User: Which surface of the target does this antibody Fv cover? The target is a DUF2383 domain-containing protein from Bacillales.

Target: MENEEDLQQFLQASIDHEEEMMRTYLIEAERIHRNDDLKLRLREFAEGNAKRSRQLIDEMNRMRDA

Starting Fv: VH: QVQLVQSGAEVKKPGASVKVSCKASGYSFTGYYMHWVRQAPGQGLEWMGRINPYDGDTKYAPRLQDRVTMTRDTSTSTVYMELSSLRSEDTAVYYCARQRYSSPAYWGQGTTVTVSS VL: DVVMTQSPLSLPVTLGQPASISCKSSQSLAILDWYRRLNWFQQRPGQSPRRLIYEISKRASGVPDRFSGSGSGTDFTLKISRVEAEDVGVYYCMQNLFQEGTFGQGTRLEIK

Expert: It covers a helical face running from an acidic, polar stretch (E5, D6, Q9, Q12, D16, E19), past M22 and L26, to A50, K51, R54, N61, R64 and D65. The structures are computed, and every effect on binding reflects a calculated interface score rather than an experiment.

Binder residues carry HC or LC for heavy or light chain, and unprefixed residues are the target's. Numbering is sequential along each chain. Each mutant is compared with the parent sequence, the best design so far.

User: What does LC Q99->N do?

Expert: LC Q99 rests against D16. Predicted affinity is essentially unchanged. The asparagine hydrogen-bonds to D16, while HC contacts with R64 disappear, so gains and losses may cancel. The change is not kept.

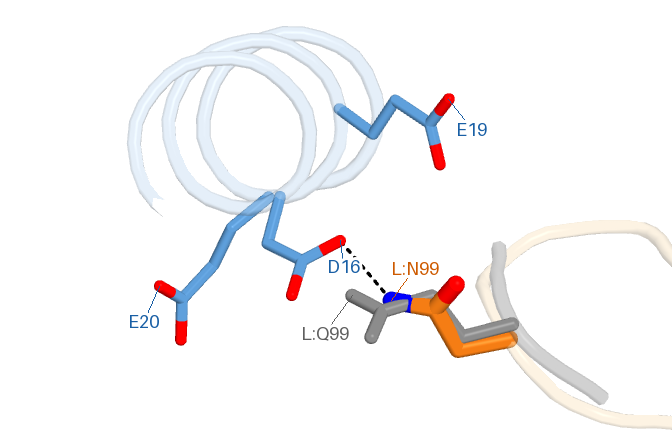
LC Q99->N near D16, E19 and E20, with the old side chain gray, the new one orange and target residues blue. Here and below, any dashes link polar atoms that lie close in one sampled model; the text follows the consensus of the predictions, so the two can differ.

User: And LC Y35->W/E55->Q?

Expert: LC Y35 lies against E19 and M22, and LC E55 forms a salt bridge with R54. The mutant is predicted to bind worse. It has no reliable pose, so crowding by the larger ring and loss of the charge pair are only possibilities.

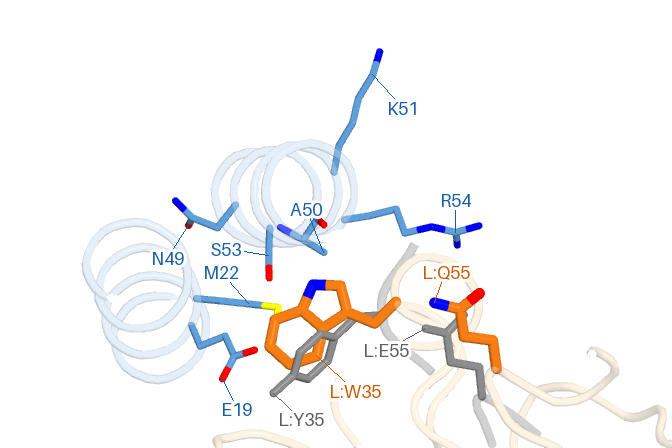
LC Y35->W/E55->Q with E19, M22 and R54.

User: What about HC Y32->D/Y33->P/R100->E?

Expert: HC Y32 touches R64, HC Y33 contacts Q12 and hydrogen-bonds to D16, and HC R100 pairs with D65. Predicted affinity falls sharply. No dependable placement emerges, but the new acids may repel target carboxylates, and proline may distort the loop.

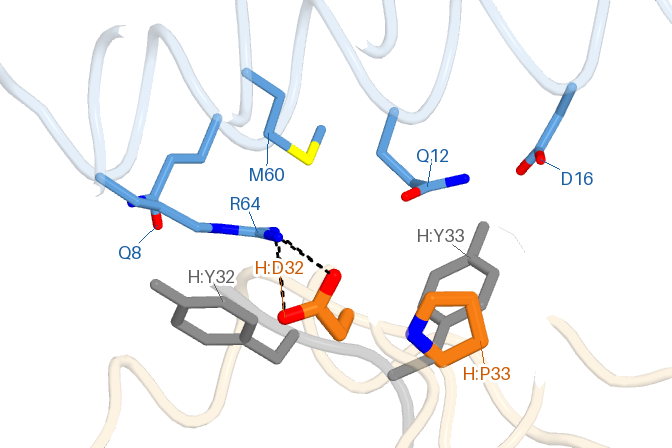
HC Y32->D/Y33->P with Q12, D16 and R64.

User: How does HC F29->R/Y32->K/Y54->P fare?

Expert: HC F29 grazes E5, HC Y32 meets R64, and HC Y54 lies along D6 and Q9, hydrogen-bonding to D6. This set is inferior by the score. Its contacts are uncertain, though replacing these aromatics could unsettle the loops.

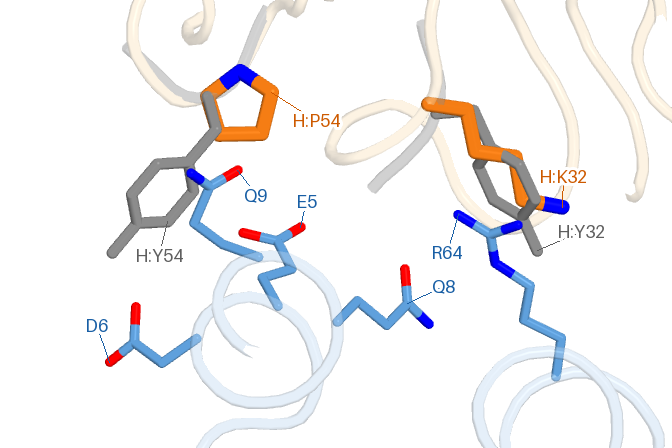
HC Y32->K/Y54->P, laid onto the parent's pose, near D6, Q9 and R64.

User: And HC S28->F/Y33->N with LC Y35->R?

Expert: HC S28 hydrogen-bonds to E5, HC Y33 engages Q12 and D16, and LC Y35 covers E19 and M22. Together the changes are predicted to diminish binding greatly. Lost aromatic packing is a plausible cause, but there is no trustworthy pose to confirm it.

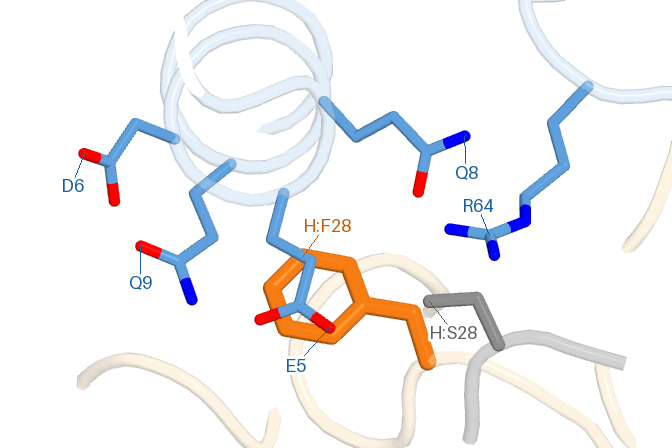
HC S28->F near E5, D6 and Q9.

User: What happens with HC G31->V/Y54->A?

Expert: The HC G31 backbone hydrogen-bonds to R64, and HC Y54 contacts D6 and Q9. Predicted binding stays about level. The pose shifts, valine meets Q8, and alanine has no stable partner. New links from HC T30 to Q9 and HC R98 to D65 may compensate.

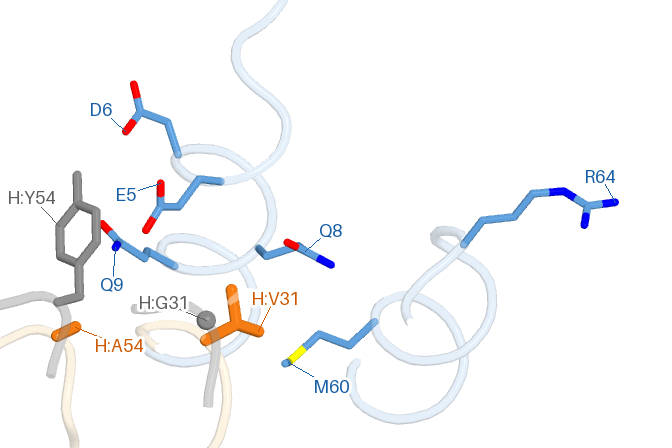
HC G31->V/Y54->A with D6, Q8, Q9 and R64.

User: What about LC R37->K?

Expert: LC R37 makes a salt bridge with E19. The two versions are comparable by the score. Lysine preserves the bridge, suggesting that either positive side chain serves here.

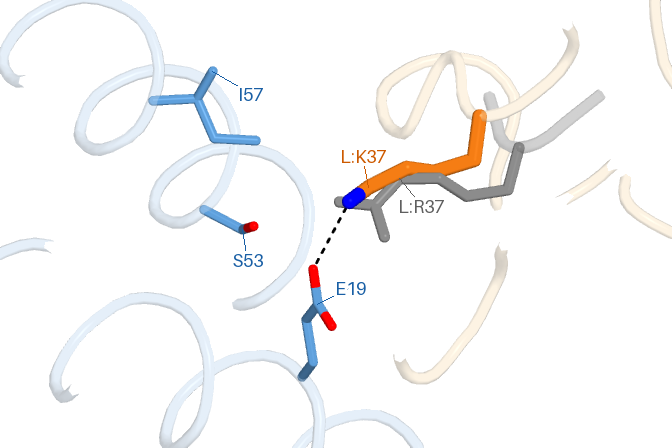
LC R37->K with E19, S53 and I57.

User: And HC G31->V/Y54->S?

Expert: Again, HC G31 starts on R64 and HC Y54 on D6 and Q9. Predicted affinity hardly moves. Valine reaches Q8, serine finds no lasting contact, and HC Y32 trades R64 for M60. The HC Y54 ring seems dispensable, at least alongside this valine. The starting Fv remains the parent sequence.

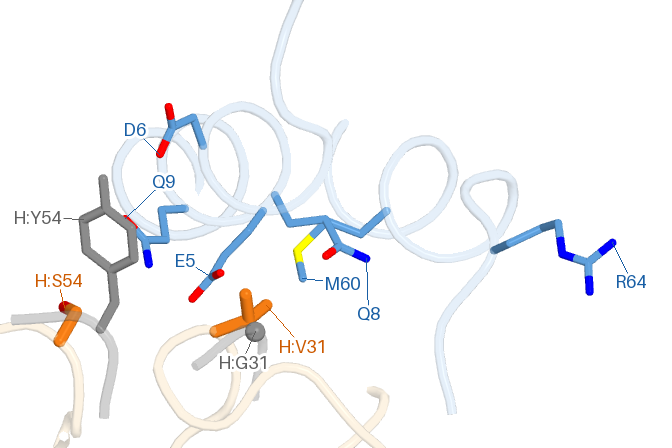
HC G31->V/Y54->S with D6, Q8, Q9 and M60.

User: How about HC Y101->R with LC W34->Y?

Expert: HC Y101 leans on N61, while LC W34 spans A50, K51 and R54. The pair is predicted to strengthen binding and is carried forward. Arginine lies along I57 and N61 and forms a salt bridge with D58, despite nearby positive R54. Tyrosine retains the tryptophan's partners. The arginine's added contacts may explain the gain, but neither change is tested alone.

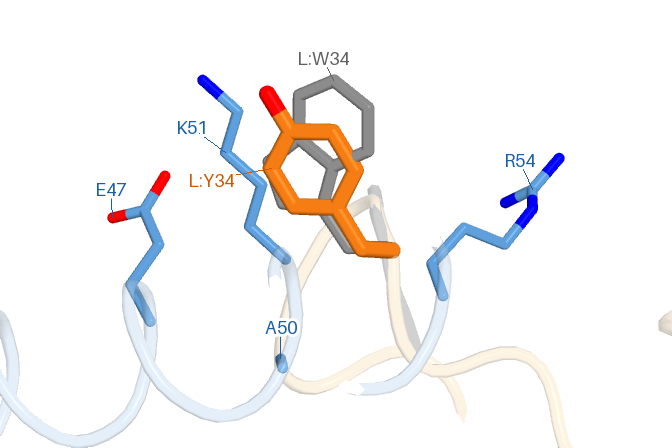
LC W34->Y with A50, K51 and R54.

User: What does HC Y32->L/Y33->K with LC D33->E do?

Expert: HC Y32 now hydrogen-bonds to Q8 and D65, HC Y33 contacts Q12 and D16, and LC D33 skims R54. Predicted affinity rises, making this the parent sequence. Lysine still lies against Q12 and turns the D16 hydrogen bond into a salt bridge. LC E33 makes a backbone hydrogen bond with R54, while leucine only brushes M60. The new charge pair may help offset the loss of the bridge between HC R100 and D65.

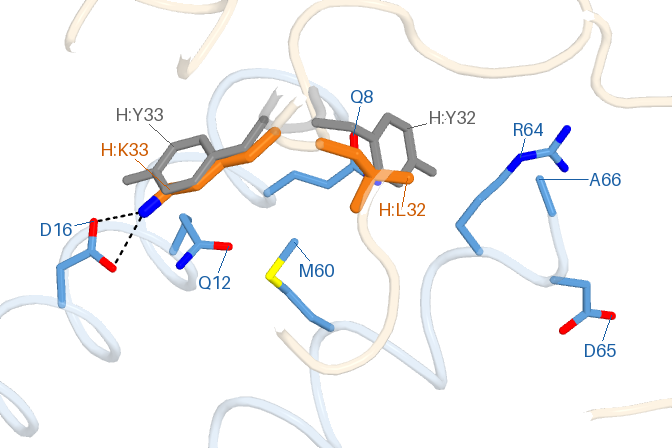
HC Y32->L/Y33->K with Q8, Q12, D16 and D65.

User: And HC R98->Y with LC Y34->I/F98->W?

Expert: HC R98 grazes A66, LC Y34 covers A50, K51 and R54, and LC F98 sits on M22 and R23. The combination is predicted to weaken binding. HC Y98 has no steady partner, isoleucine misses R54, and tryptophan keeps M22 and R23. HC R101 also leaves I57 and D58. Reduced coverage around R54 may contribute.

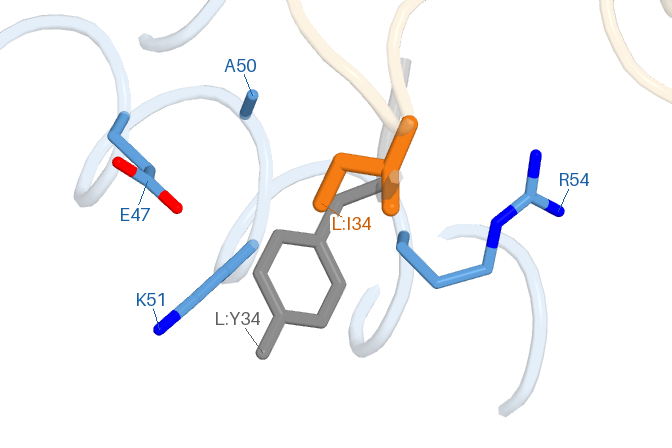
LC Y34->I with A50, K51 and R54.

User: What about HC Q99->E/R100->Y?

Expert: HC Q99 scarcely reaches Q12, while HC R100 hydrogen-bonds to N61 and the backbone of R64, D65 and A66. This mutant is predicted to bind much worse. Glutamate stays peripheral, tyrosine rests on R64, and HC R101 loses I57 and D58. Giving up the hydrogen bonds and making the loop more negative may be costly in this setting.

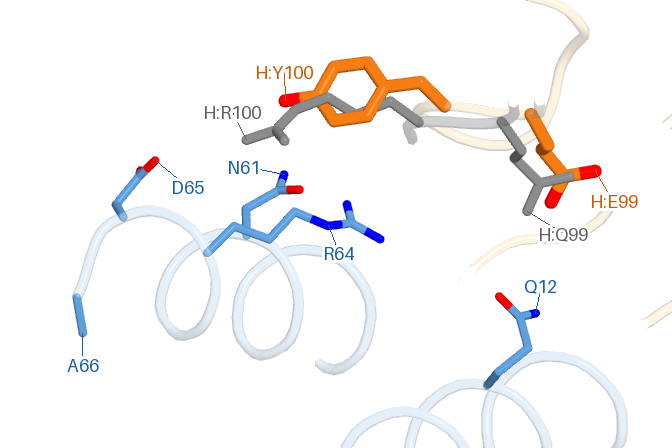
HC Q99->E/R100->Y with Q12, N61, R64 and D65.

User: How does LC L32->Y fare?

Expert: LC L32 touches E47. The change is predicted to boost binding and joins the parent sequence. Tyrosine lies across A46 and E47 and hydrogen-bonds to the R43 backbone, which leucine's side chain cannot do. That reach may help here, although HC Y54 also gains packing against D6.

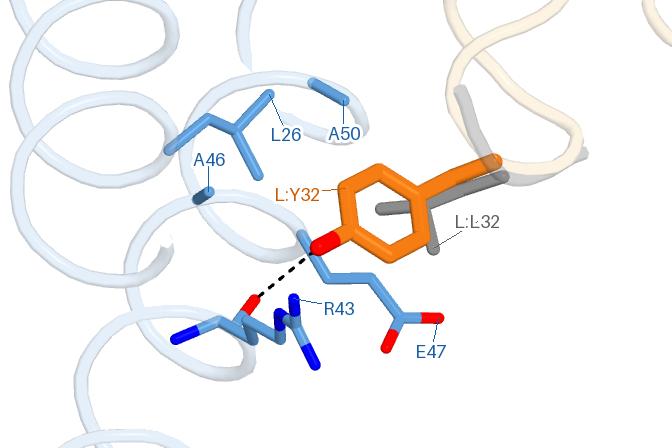
LC L32->Y with R43, A46 and E47.

User: And HC L32->Y/Q99->E with LC E33->D?

Expert: The existing contacts are faint: HC L32 with M60 and D65, HC Q99 with Q12, and LC E33 with R54. The score shows a near tie, so the parent sequence stays. Glutamate still grazes Q12, and aspartate has no stable contact. HC Y32 and HC G31 engage R64, perhaps balancing the departure of HC R101 from I57 and D58.

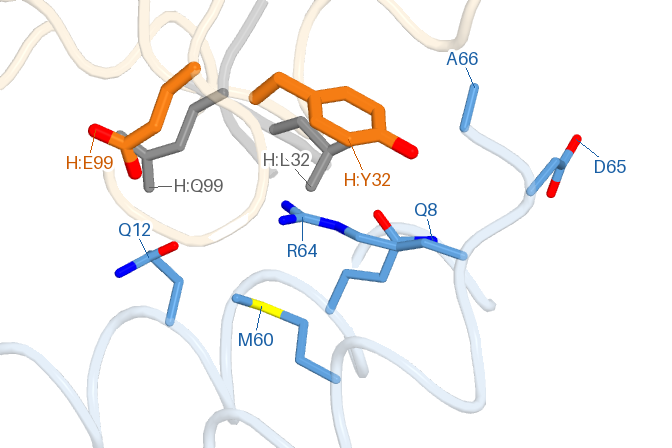
HC L32->Y/Q99->E with Q12, M60 and R64.

User: What happens with HC L32->Y/R100->Y/S102->T?

Expert: HC L32 brushes M60 and D65, HC R100 hydrogen-bonds to N61, and HC S102 skims I57. The mutant is superior by the score and becomes the parent sequence. HC Y32 and HC G31 engage R64, while HC Y100 and HC T102 only graze D65 and I57, respectively. HC R101 exchanges I57 and D58 for a hydrogen bond to N61, and HC K59 pairs with E20. This rearrangement may explain why losing HC R100 is tolerated here.

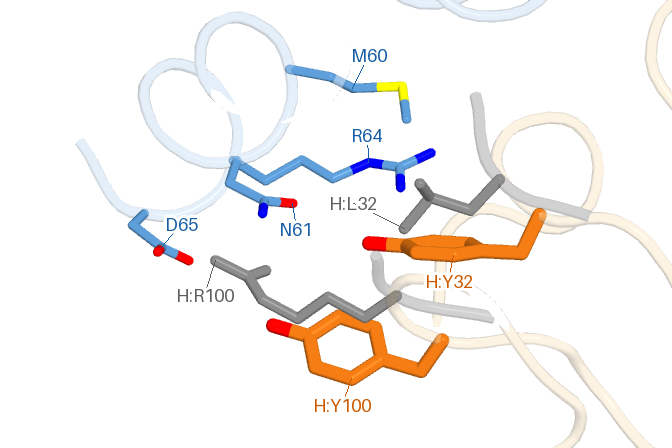
HC L32->Y/R100->Y with M60, N61, R64 and D65.

User: What about LC Y32->L?

Expert: LC Y32 hydrogen-bonds to the R43 backbone and covers A46, E47 and A50. Predicted affinity is about the same, and tyrosine is retained. Leucine reaches only E47, so the contacts do not explain the tie. Tyrosine's advantage apparently depends on the surrounding sequence.

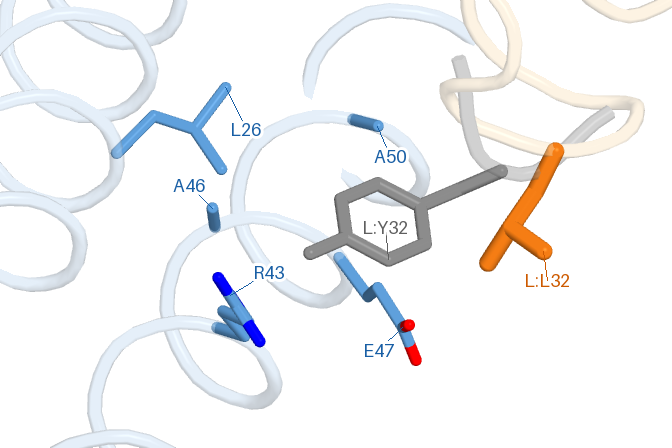
LC Y32->L with R43, A46, E47 and A50.

User: And HC Y54->M with LC F98->W?

Expert: HC Y54 lies against E5 and Q9 and hydrogen-bonds to D6, while LC F98 covers E19, M22 and R23. Predicted affinity falls. Methionine keeps only Q9, tryptophan trades E19 for L26, and the bridge from HC K59 to E20 disappears. Both mutants containing LC W98 are inferior by the score, hinting that its bulk fits poorly, though it is never isolated.

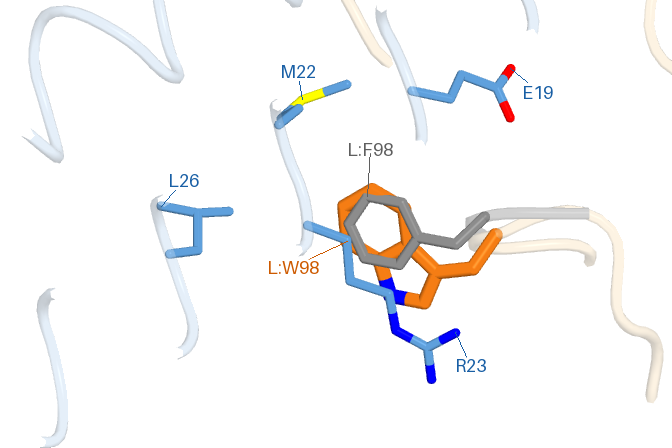
LC F98->W with E19, M22, R23 and L26.

User: What does LC E55->Q/Q99->Y do?

Expert: LC E55 pairs with R54, and LC Q99 touches D16. The changes are predicted to weaken binding severely. In a shifted pose, glutamine meets I57, tyrosine barely reaches R23 and I27, and HC G31 and HC Y32 release R64. Both mutants that neutralize LC E55 lose ground, suggesting its charge matters, but each carries another change.

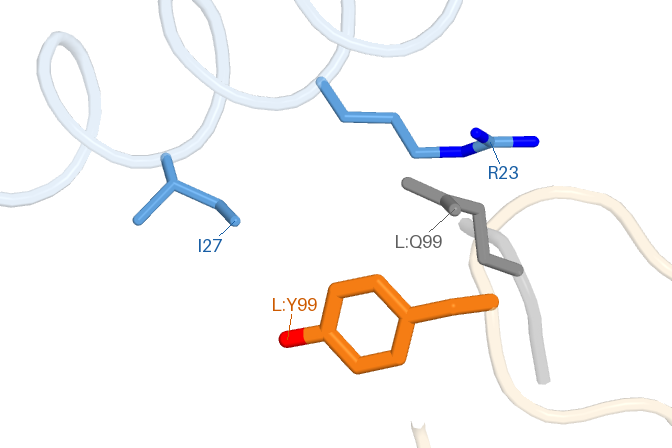
LC Q99->Y near R23 and I27, with the old binder laid onto the new pose.

User: Which design ranks highest overall?

Expert: It carries HC Y33->K/R100->Y/Y101->R/S102->T and LC L32->Y/D33->E/W34->Y. It is predicted to bind far better than the start, with a confidently modelled interface.

Its sequence: VH: QVQLVQSGAEVKKPGASVKVSCKASGYSFTGYKMHWVRQAPGQGLEWMGRINPYDGDTKYAPRLQDRVTMTRDTSTSTVYMELSSLRSEDTAVYYCARQYRTSPAYWGQGTTVTVSS VL: DVVMTQSPLSLPVTLGQPASISCKSSQSLAIYEYYRRLNWFQQRPGQSPRRLIYEISKRASGVPDRFSGSGSGTDFTLKISRVEAEDVGVYYCMQNLFQEGTFGQGTRLEIK

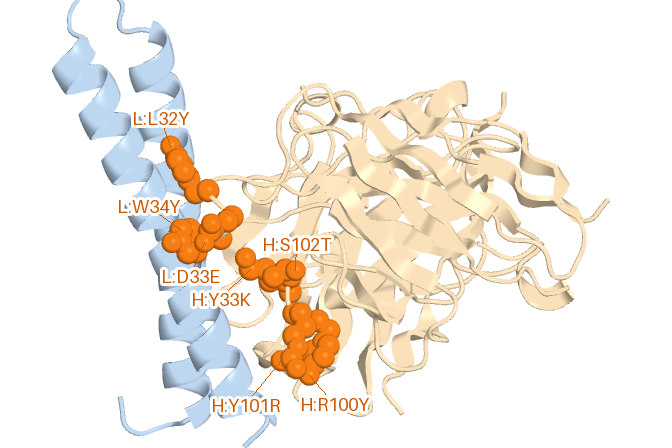
The whole final complex, with the target pale blue, the binder pale orange and side chains differing from the start as orange spheres.

User: What does this target want from a binder?

Expert: The predictions favor matched charges: HC K33 at D16, HC K59 at E20, HC R101 at D65 beside N61, and arginine or lysine at LC position 37 facing E19. In return, LC E55 and LC E100 meet R54 and R23.

They also favor aromatic rings along the helices: HC Y32 on R64, LC Y34 on A50 and K51, and LC Y35 and LC F98 around M22. LC Y32 near A46 and E47 helps in one background, while HC Y54 can give way to small residues alongside HC V31.

They disfavor combinations that put proline in the HC loops, neutralize LC E55, replace LC Y35, enlarge LC F98, or add an acid to the third HC loop while removing HC R100. Most of these changes come in groups, so their individual effects remain inferences.